Side-chain changes in a nanobody modelled against a DUF4442 domain-containing protein

The starting design is a 125-residue nanobody (VHH) that lies against helices and neighbouring strands of a DUF4442 domain-containing protein from a Gemmatimonadota bacterium. All structures and outcomes described here come from computation, and none has been measured.

Target sequence: MTLEPGHVKVQLRERRSIRNHLQSIHAIALANLGELTTGLALVGALPESIRGILVGLNVSYTKKARGTIESEAMCTIPEVYEPMDYRVDAKIRDSSGDIVAEVHAHWRLGPVPEKKNTK

Starting design: EVQLVESGGGLVQPGGSLRLSCAASGVTSSDNLMGWFRQAPGKGREFVATHDIRYSDVRTNYADSVKGRFTISRDNAGNSVYLQMNSLRAEDTAVYYCLFLERGPGGIIIPYYYWGQGTQVTVSS

Computed backbone of the complex, before any changes:
Amino acid sequence: MTLEPGHVKVQLRERRSIRNHLQSIHAIALANLGELTTGLALVGALPESIRGILVGLNVSYTKKARGTIESEAMCTIPEVYEPMDYRVDAKIRDSSGDIVAEVHAHWRLGPVPEKKNTK
Amino acid sequence: EVQLVESGGGLVQPGGSLRLSCAASGVTSSDNLMGWFRQAPGKGREFVATHDIRYSDVRTNYADSVKGRFTISRDNAGNSVYLQMNSLRAEDTAVYYCLFLERGPGGIIIPYYYWGQGTQVTVSS
Repeated sequence: MTLEPGHVKVQLRERRSIRNHLQSIHAIALANLGELTTGLALVGALPESIRGILVGLNVSYTKKARGTIESEAMCTIPEVYEPMDYRVDAKIRDSSGDIVAEVHAHWRLGPVPEKKNTK
Repeated sequence: EVQLVESGGGLVQPGGSLRLSCAASGVTSSDNLMGWFRQAPGKGREFVATHDIRYSDVRTNYADSVKGRFTISRDNAGNSVYLQMNSLRAEDTAVYYCLFLERGPGGIIIPYYYWGQGTQVTVSS
């Protein structure tokens, strides 16, 4: 399946190294997956004229995560004329399709200042 | 400042293999992610693969379109990343860009992300 720019899916298989004491995927591993997915979606979609800085991350956990999970993020970069806030969201689902976590990545976007144009 | 140099692109027949390399210099932290995106003419950049050592264990991720055909790895020093591309198809034709992402200490990310200049991969008979 070919995905459009700004649309990223990342899978994570459950492993002993990421399992918590309740035999499910550790909360920090889910947060890292969501941060990665939203970050890849955003930086992959940003034009060279716009830069972004991640300034915050919010994660909500809604179901114990077991087995193979998949994080999906989509974003469409707006026209950016001055610094602005922008949120990229990821939903993390198990093989049943149930959401196990939701991740909100908060970015500050801004135009890249013009520098020397050496060609 | 991190600088990235990609190499290993070229022309190859369908079913063939190529190995891309990306060497990072100016790296000040071992906690980083390196990876690959690709861009076909007239399209946006598409995620391909990542090799993530920003945490206690190594994590690799692949786009569905390349899973099972491409393998991402690193050299022992961790400053170079490789993409072994097997069973290449015409739709793999693109400029492949290396991505470098750092994570600062303390959990709040001030992402210094850097792109390479790209290396062309052309799959054609």

Residues are numbered sequentially along each chain, without an antibody numbering scheme. The binder's framework residues F37, F47 and W115, with L33 of CDR1 and T50 of CDR2, cover a nonpolar patch formed by target V8, L36, L40, V43 and G44. In CDR2, Y55 hydrogen-bonds to target N32 and D57 pairs with target R15. Binder R54 and R103 both form salt bridges with target E35, while I109, P111 and Y113 of CDR3 rest on target L54, W107 and V43, respectively. Each variant is made from the best design so far and compared with it.

The predicted effect of Y55F/Y113F on binding is a large reduction. Binder Y55 had hydrogen-bonded to target N32, and Y113 to the backbone of target G52. Phenylalanine keeps each ring but lacks the hydroxyl, and the variant has no reliable pose. The lost polar anchors may be responsible, though the two changes cannot be separated.

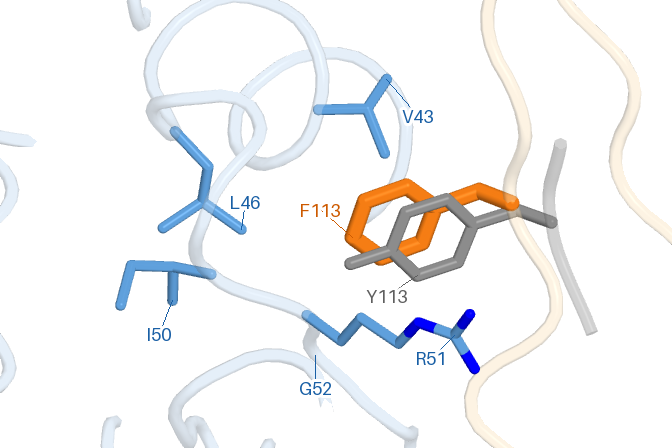
Y113F near target V43, L46, I50, R51 and G52, with the old side chain in gray, the new one in orange and target residues in blue. These views use one predicted model apiece and draw its polar contacts as dashes; only those that persist from model to model count as bonds in the text.

With Y113W included, the binder is expected to underperform the starting design. The indole touches target V43, L46, R51 and G52, but the hydrogen bond to G52 goes, as do those from binder R45 to the backbone of target G44 and L46. The larger ring seems to gain its packing at a neighbour's expense.

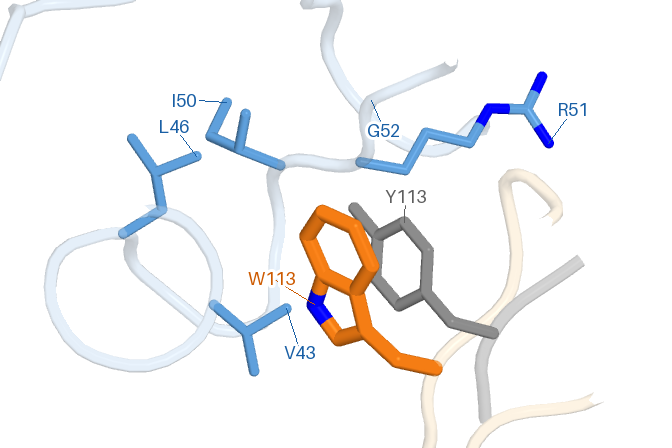
Y113W beside target V43, L46, R51 and G52.

When I109Y is put into CDR3, predicted affinity falls. Isoleucine lay against target E35 and L54, whereas tyrosine only grazes L54, and binder Y113 moves its hydrogen bond from target G52 to I50. A large, rigid ring probably fits this site poorly.

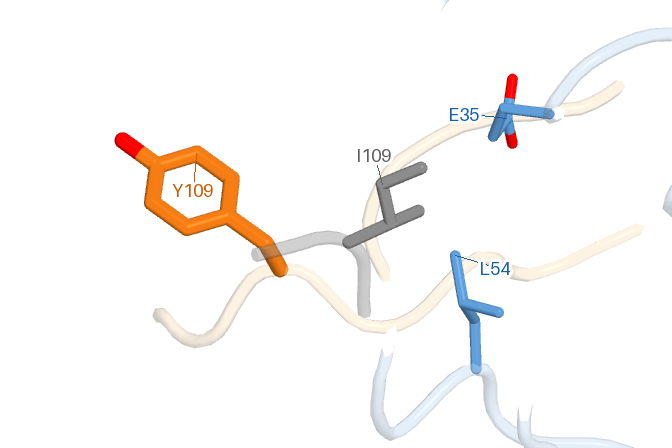
I109Y with target E35 and L54.

The computed effect of I109T is about neutral, and the starting design is retained. Threonine, branched like isoleucine but smaller, keeps the contact with target L54 and gives up the one with E35. Packing against E35 from this position therefore appears dispensable here.

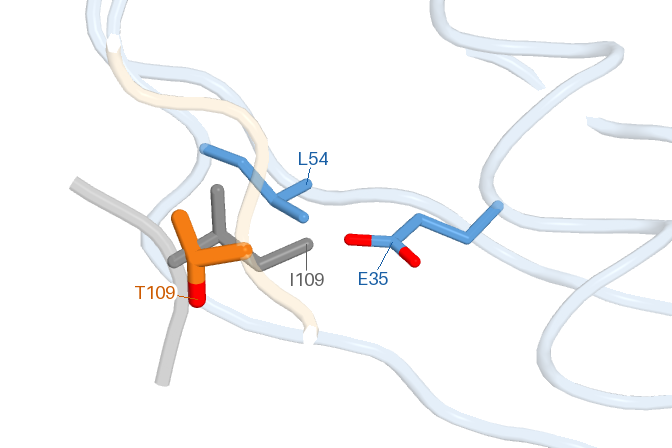
I109T with target E35 and L54.

A binder carrying R59L/I109R is predicted to bind less well than the starting design. In CDR2, leucine replaces a glancing contact with target I18 by packing on L12. Arginine at 109 loses target E35 and L54 and merely brushes I53, forming no salt bridge despite the acid nearby. That loss may outweigh the gain, but neither change is tested alone.

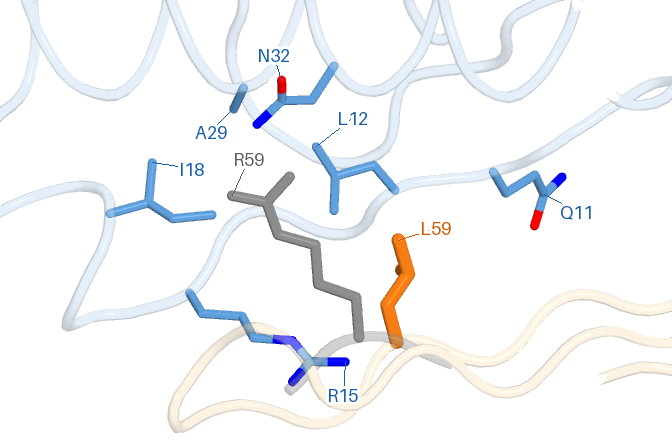
R59L among target L12, R15, I18, A29 and N32.

Introducing R103H/Y113F lowers modelled affinity. Histidine, shorter than arginine and mostly uncharged, gives up the salt bridge to target E35 and finds no steady partner. Binder F113 sits against target V43, L46 and R51 but cannot hydrogen-bond to G52. Either polar loss could contribute.

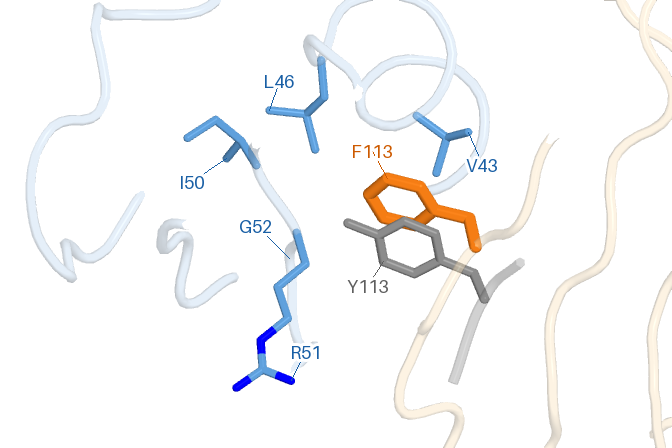
Y113F beside target V43, L46, R51 and G52.

For L33F, the predicted effect is a large reduction in binding. The CDR1 leucine packed against target L36, and with phenylalanine no dependable pose emerges. The ring may be too bulky for the space beside this helix, although there are no new contacts to confirm it.

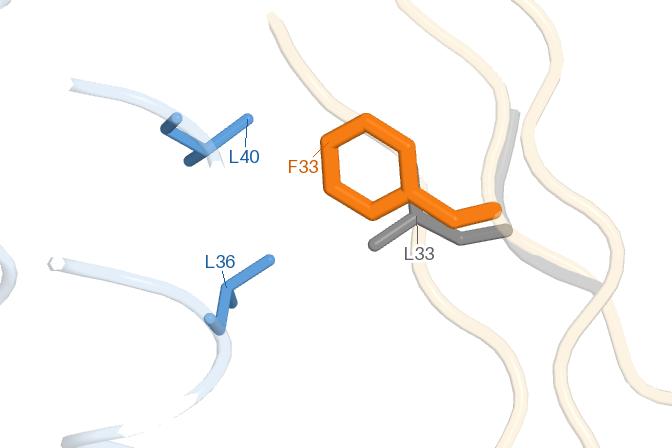
L33F near target L36 and L40.

With I109L/Y113R, the binder is expected to trail the starting design. Binder L109 leaves target L54, packs against E35 and hydrogen-bonds to it through its own backbone. Binder R113 lies along target V43 and L46 and bonds to the I50 backbone instead of G52. The pose shifts, and binder R45 exchanges its backbone bonds to target G44 and L46 for a salt bridge with E48. The cost cannot be assigned to one change.

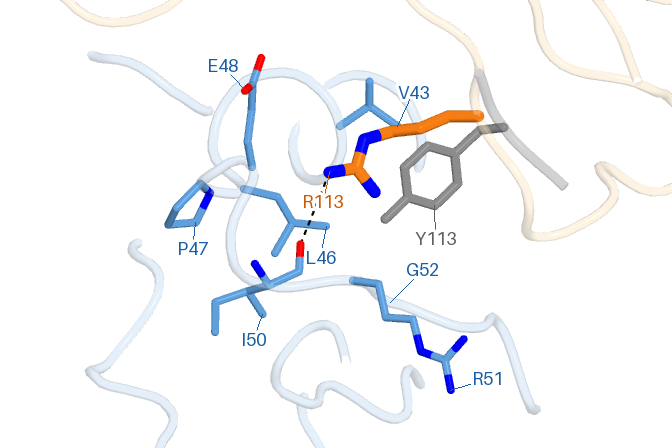
Y113R near target V43, L46, I50 and G52.

When D57Q is introduced, predicted affinity holds about level, and the change is not kept. Aspartate formed a salt bridge with target R15 and a hydrogen bond with S17, while neutral glutamine only skims I18. Those bonds seem to add little net benefit, perhaps because water competes for them.

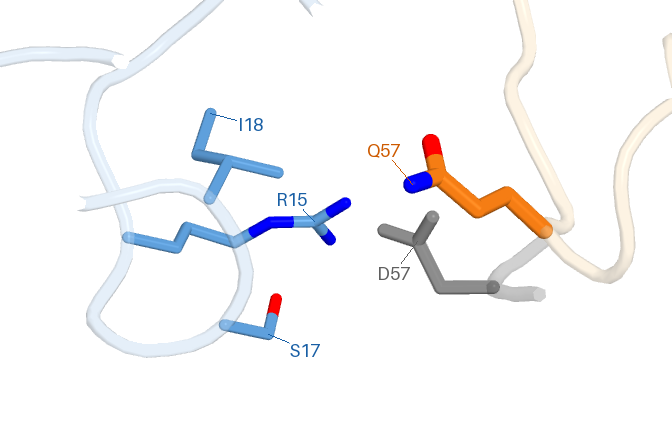
D57Q with target R15, S17 and I18.

The modelled effect of D57L/R103E is a reduction in binding. Neither new side chain holds a target contact, so the salt bridges to target R15 and E35 both disappear. Since D57Q was tolerated, the charge reversal near acidic E35 is a plausible cause, but leucine in the polar surroundings of position 57 may also matter.

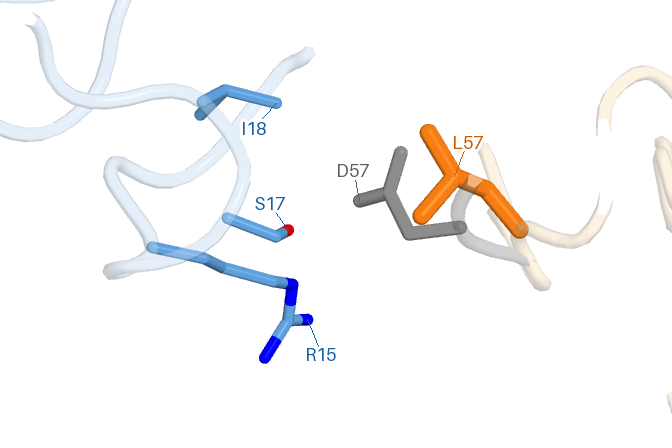
D57L with target R15, S17 and I18.

A binder with Y113S is predicted to fall short of the starting design. Serine is apparently too short to reach target V43 or G52. The pose shifts, bringing binder I108 against target E35 and L54 and taking binder F37 off target G44. The new contacts do not appear to make up for the missing ring.

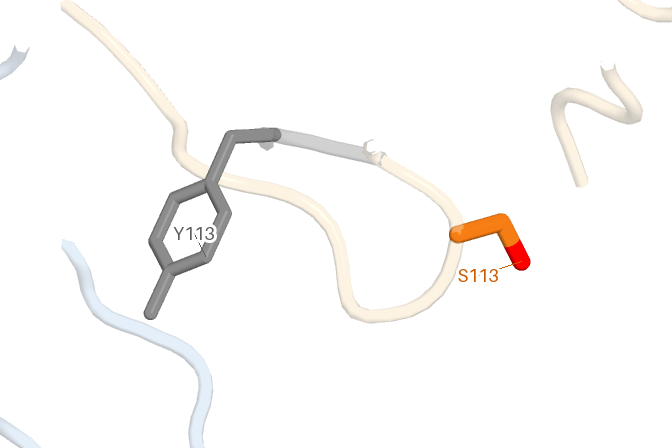
Y113S, with the old binder laid onto the new pose and no target residue close enough to draw.

When I108N/I109L is put into CDR3, computed affinity rises, and both changes are carried forward in a new best design. Binder I108 had no steady contact, and asparagine lightly touches target E35 and L54. Leucine at 109 keeps only a faint contact with E35, where isoleucine packed on both. These sparse contacts do not explain the gain.

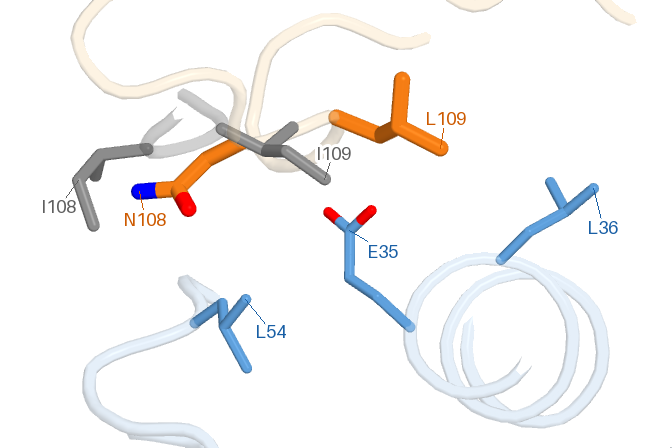
I108N/I109L near target E35, L36 and L54, with the old binder laid onto the new pose.

Judged against this new best design, the predicted effect of D57T/L101P is a large reduction. Binder D57 paired with target R15, and L101 of CDR3 just reached target L36; the variant settles into no trustworthy pose. Proline restricts the backbone and removes an amide hydrogen, so it may distort the loop, although a contribution from threonine is not excluded.

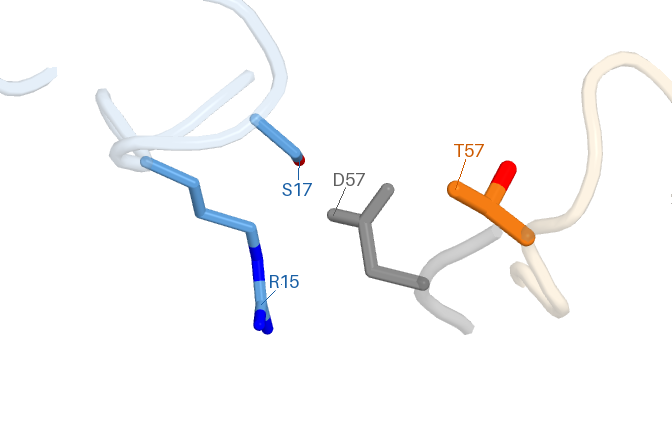
D57T with target R15 and S17.

With L101A/P111G, the binder is expected to outbind the best design so far, and both changes are kept. Alanine drops the slight contact with target L36, and position 111 has no steady contact in this background as either proline or glycine. Binder I110 now packs on target G39, while binder L33 and Y55 lose their packing on target L36 and N32. A smaller, more flexible pair may let CDR3 settle against the helix.

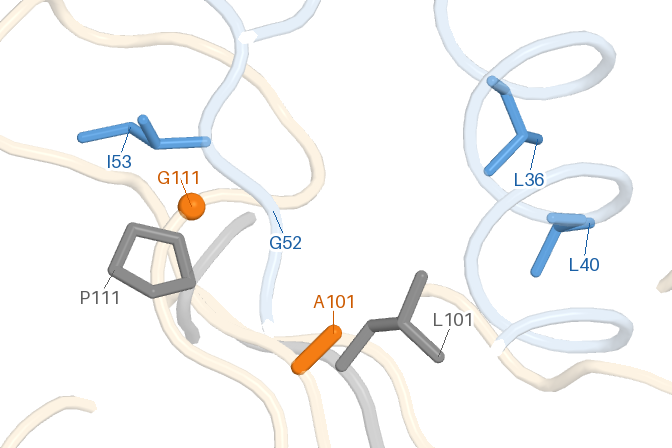
L101A/P111G near target L36, L40, G52 and I53.

Adding Y113H raises predicted affinity, and this variant becomes the best design so far. Tyrosine packed on target V43 and R51 and hydrogen-bonded to R51 and G52, whereas histidine keeps only V43. The pose shifts: the backbone of binder S56 bonds to target R15, and binder D57 packs on target A29 and bonds to N32, although binder W115 leaves target G44. In this remodelled loop, a compact ring may preserve the V43 contact while allowing CDR2 to seat better.

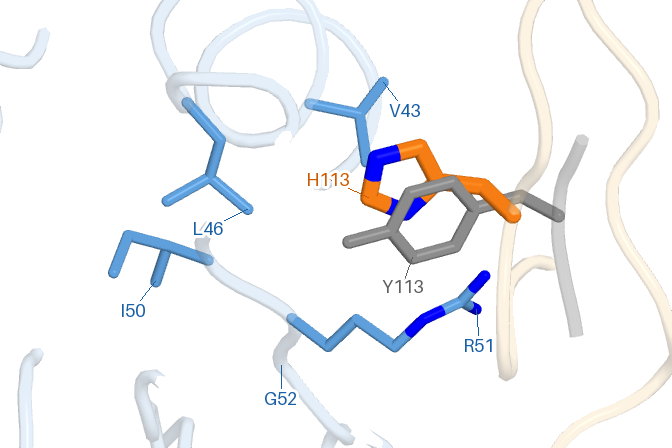
Y113H near target V43, R51 and G52.

The computed effect of L109N/Y112R is a large reduction in binding. Binder L109 now lies against target N32, E35 and L36; asparagine stays on E35 and bonds to the N32 backbone but loses L36. Arginine at 112 abandons the tyrosine's packing on target R51, possibly through charge repulsion, and touches target V112 instead. The recently gained contacts of binder S56 and D57 also vanish.

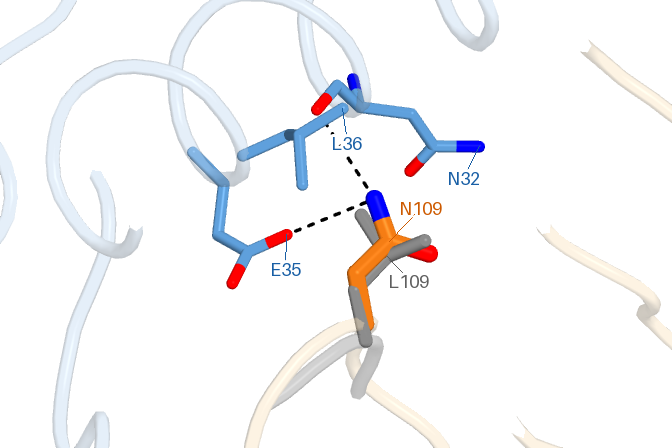
L109N with target N32, E35 and L36.

With L33A/Y112Q, the binder is predicted to fall far behind the best design so far. Alanine loses a marginal contact with target L36, and glutamine only brushes target R51 and G52. Binder V58 and P105 come away from target N32 and I53. Both replacements of Y112 accompany large losses, suggesting that its ring against R51 matters, though neither is isolated.

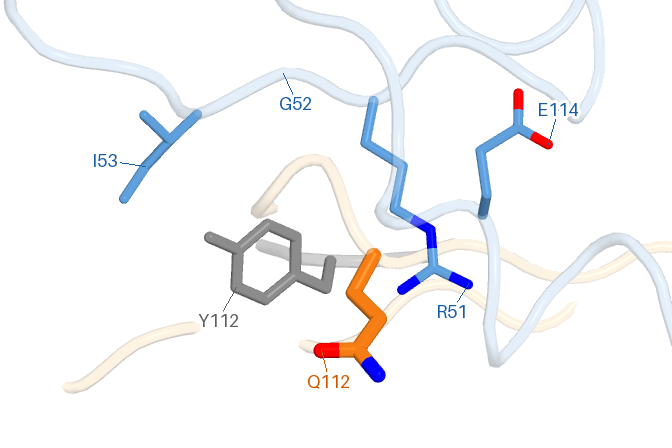
Y112Q near target R51, G52 and I53.

When N108L is introduced, predicted affinity falls steeply. Asparagine rested on target E35 and L54, whereas leucine moves to G39 as the pose shifts. Binder R103 gains a salt bridge with target E35, but binder P105 loses target I53, and binder L109 loses its packing on E35 and L36. The polar amide probably helps hold CDR3 in place beside the glutamate.

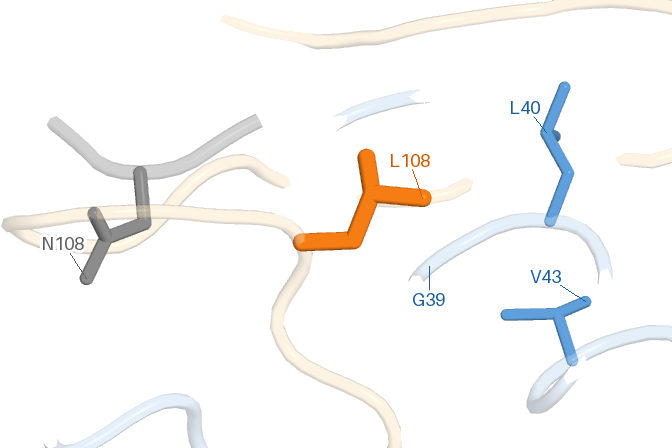
N108L near target G39, L40 and V43, with the old binder laid onto the new pose.

The best design overall carries L101A/I108N/I109L/P111G/Y113H, all in CDR3. It has a confidently modelled interface and is predicted to bind far better than the start.

Final design: EVQLVESGGGLVQPGGSLRLSCAASGVTSSDNLMGWFRQAPGKGREFVATHDIRYSDVRTNYADSVKGRFTISRDNAGNSVYLQMNSLRAEDTAVYYCLFAERGPGGNLIGYHYWGQGTQVTVSS

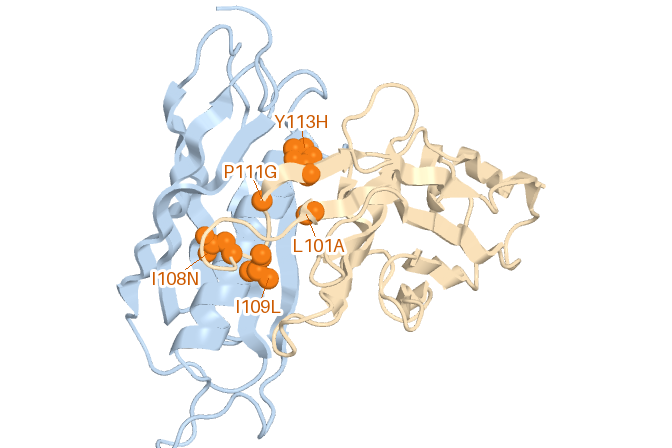
The final complex, with the target in pale blue, the binder in pale orange and side chains that differ from the start as orange spheres.

For this target, the predictions favor nonpolar cover of L36, L40 and V43, supplied by binder F37, F47, V58, L99, L109, I110 and W115. Around that core they favor polar partners: binder R45 with target E48, D57 with N32, D64 with K9 and K67 with Q11. In CDR3, the preferred combination is asparagine at 108 beside target E35 and L54, leucine at 109 along the helix, tyrosine at 112 against target R51 and histidine at 113 on target V43, with small residues at 101 and 111. The predictions argue against phenylalanine at 33, tyrosine at 109, leucine at 108, and tryptophan or serine at 113. Proline at 101 and loss of the ring at 112 are also suspect, though seen only in paired changes. The starting salt bridges to target E35 and R15 are absent from the final design, so a well-seated CDR3 appears to matter more than preserving them.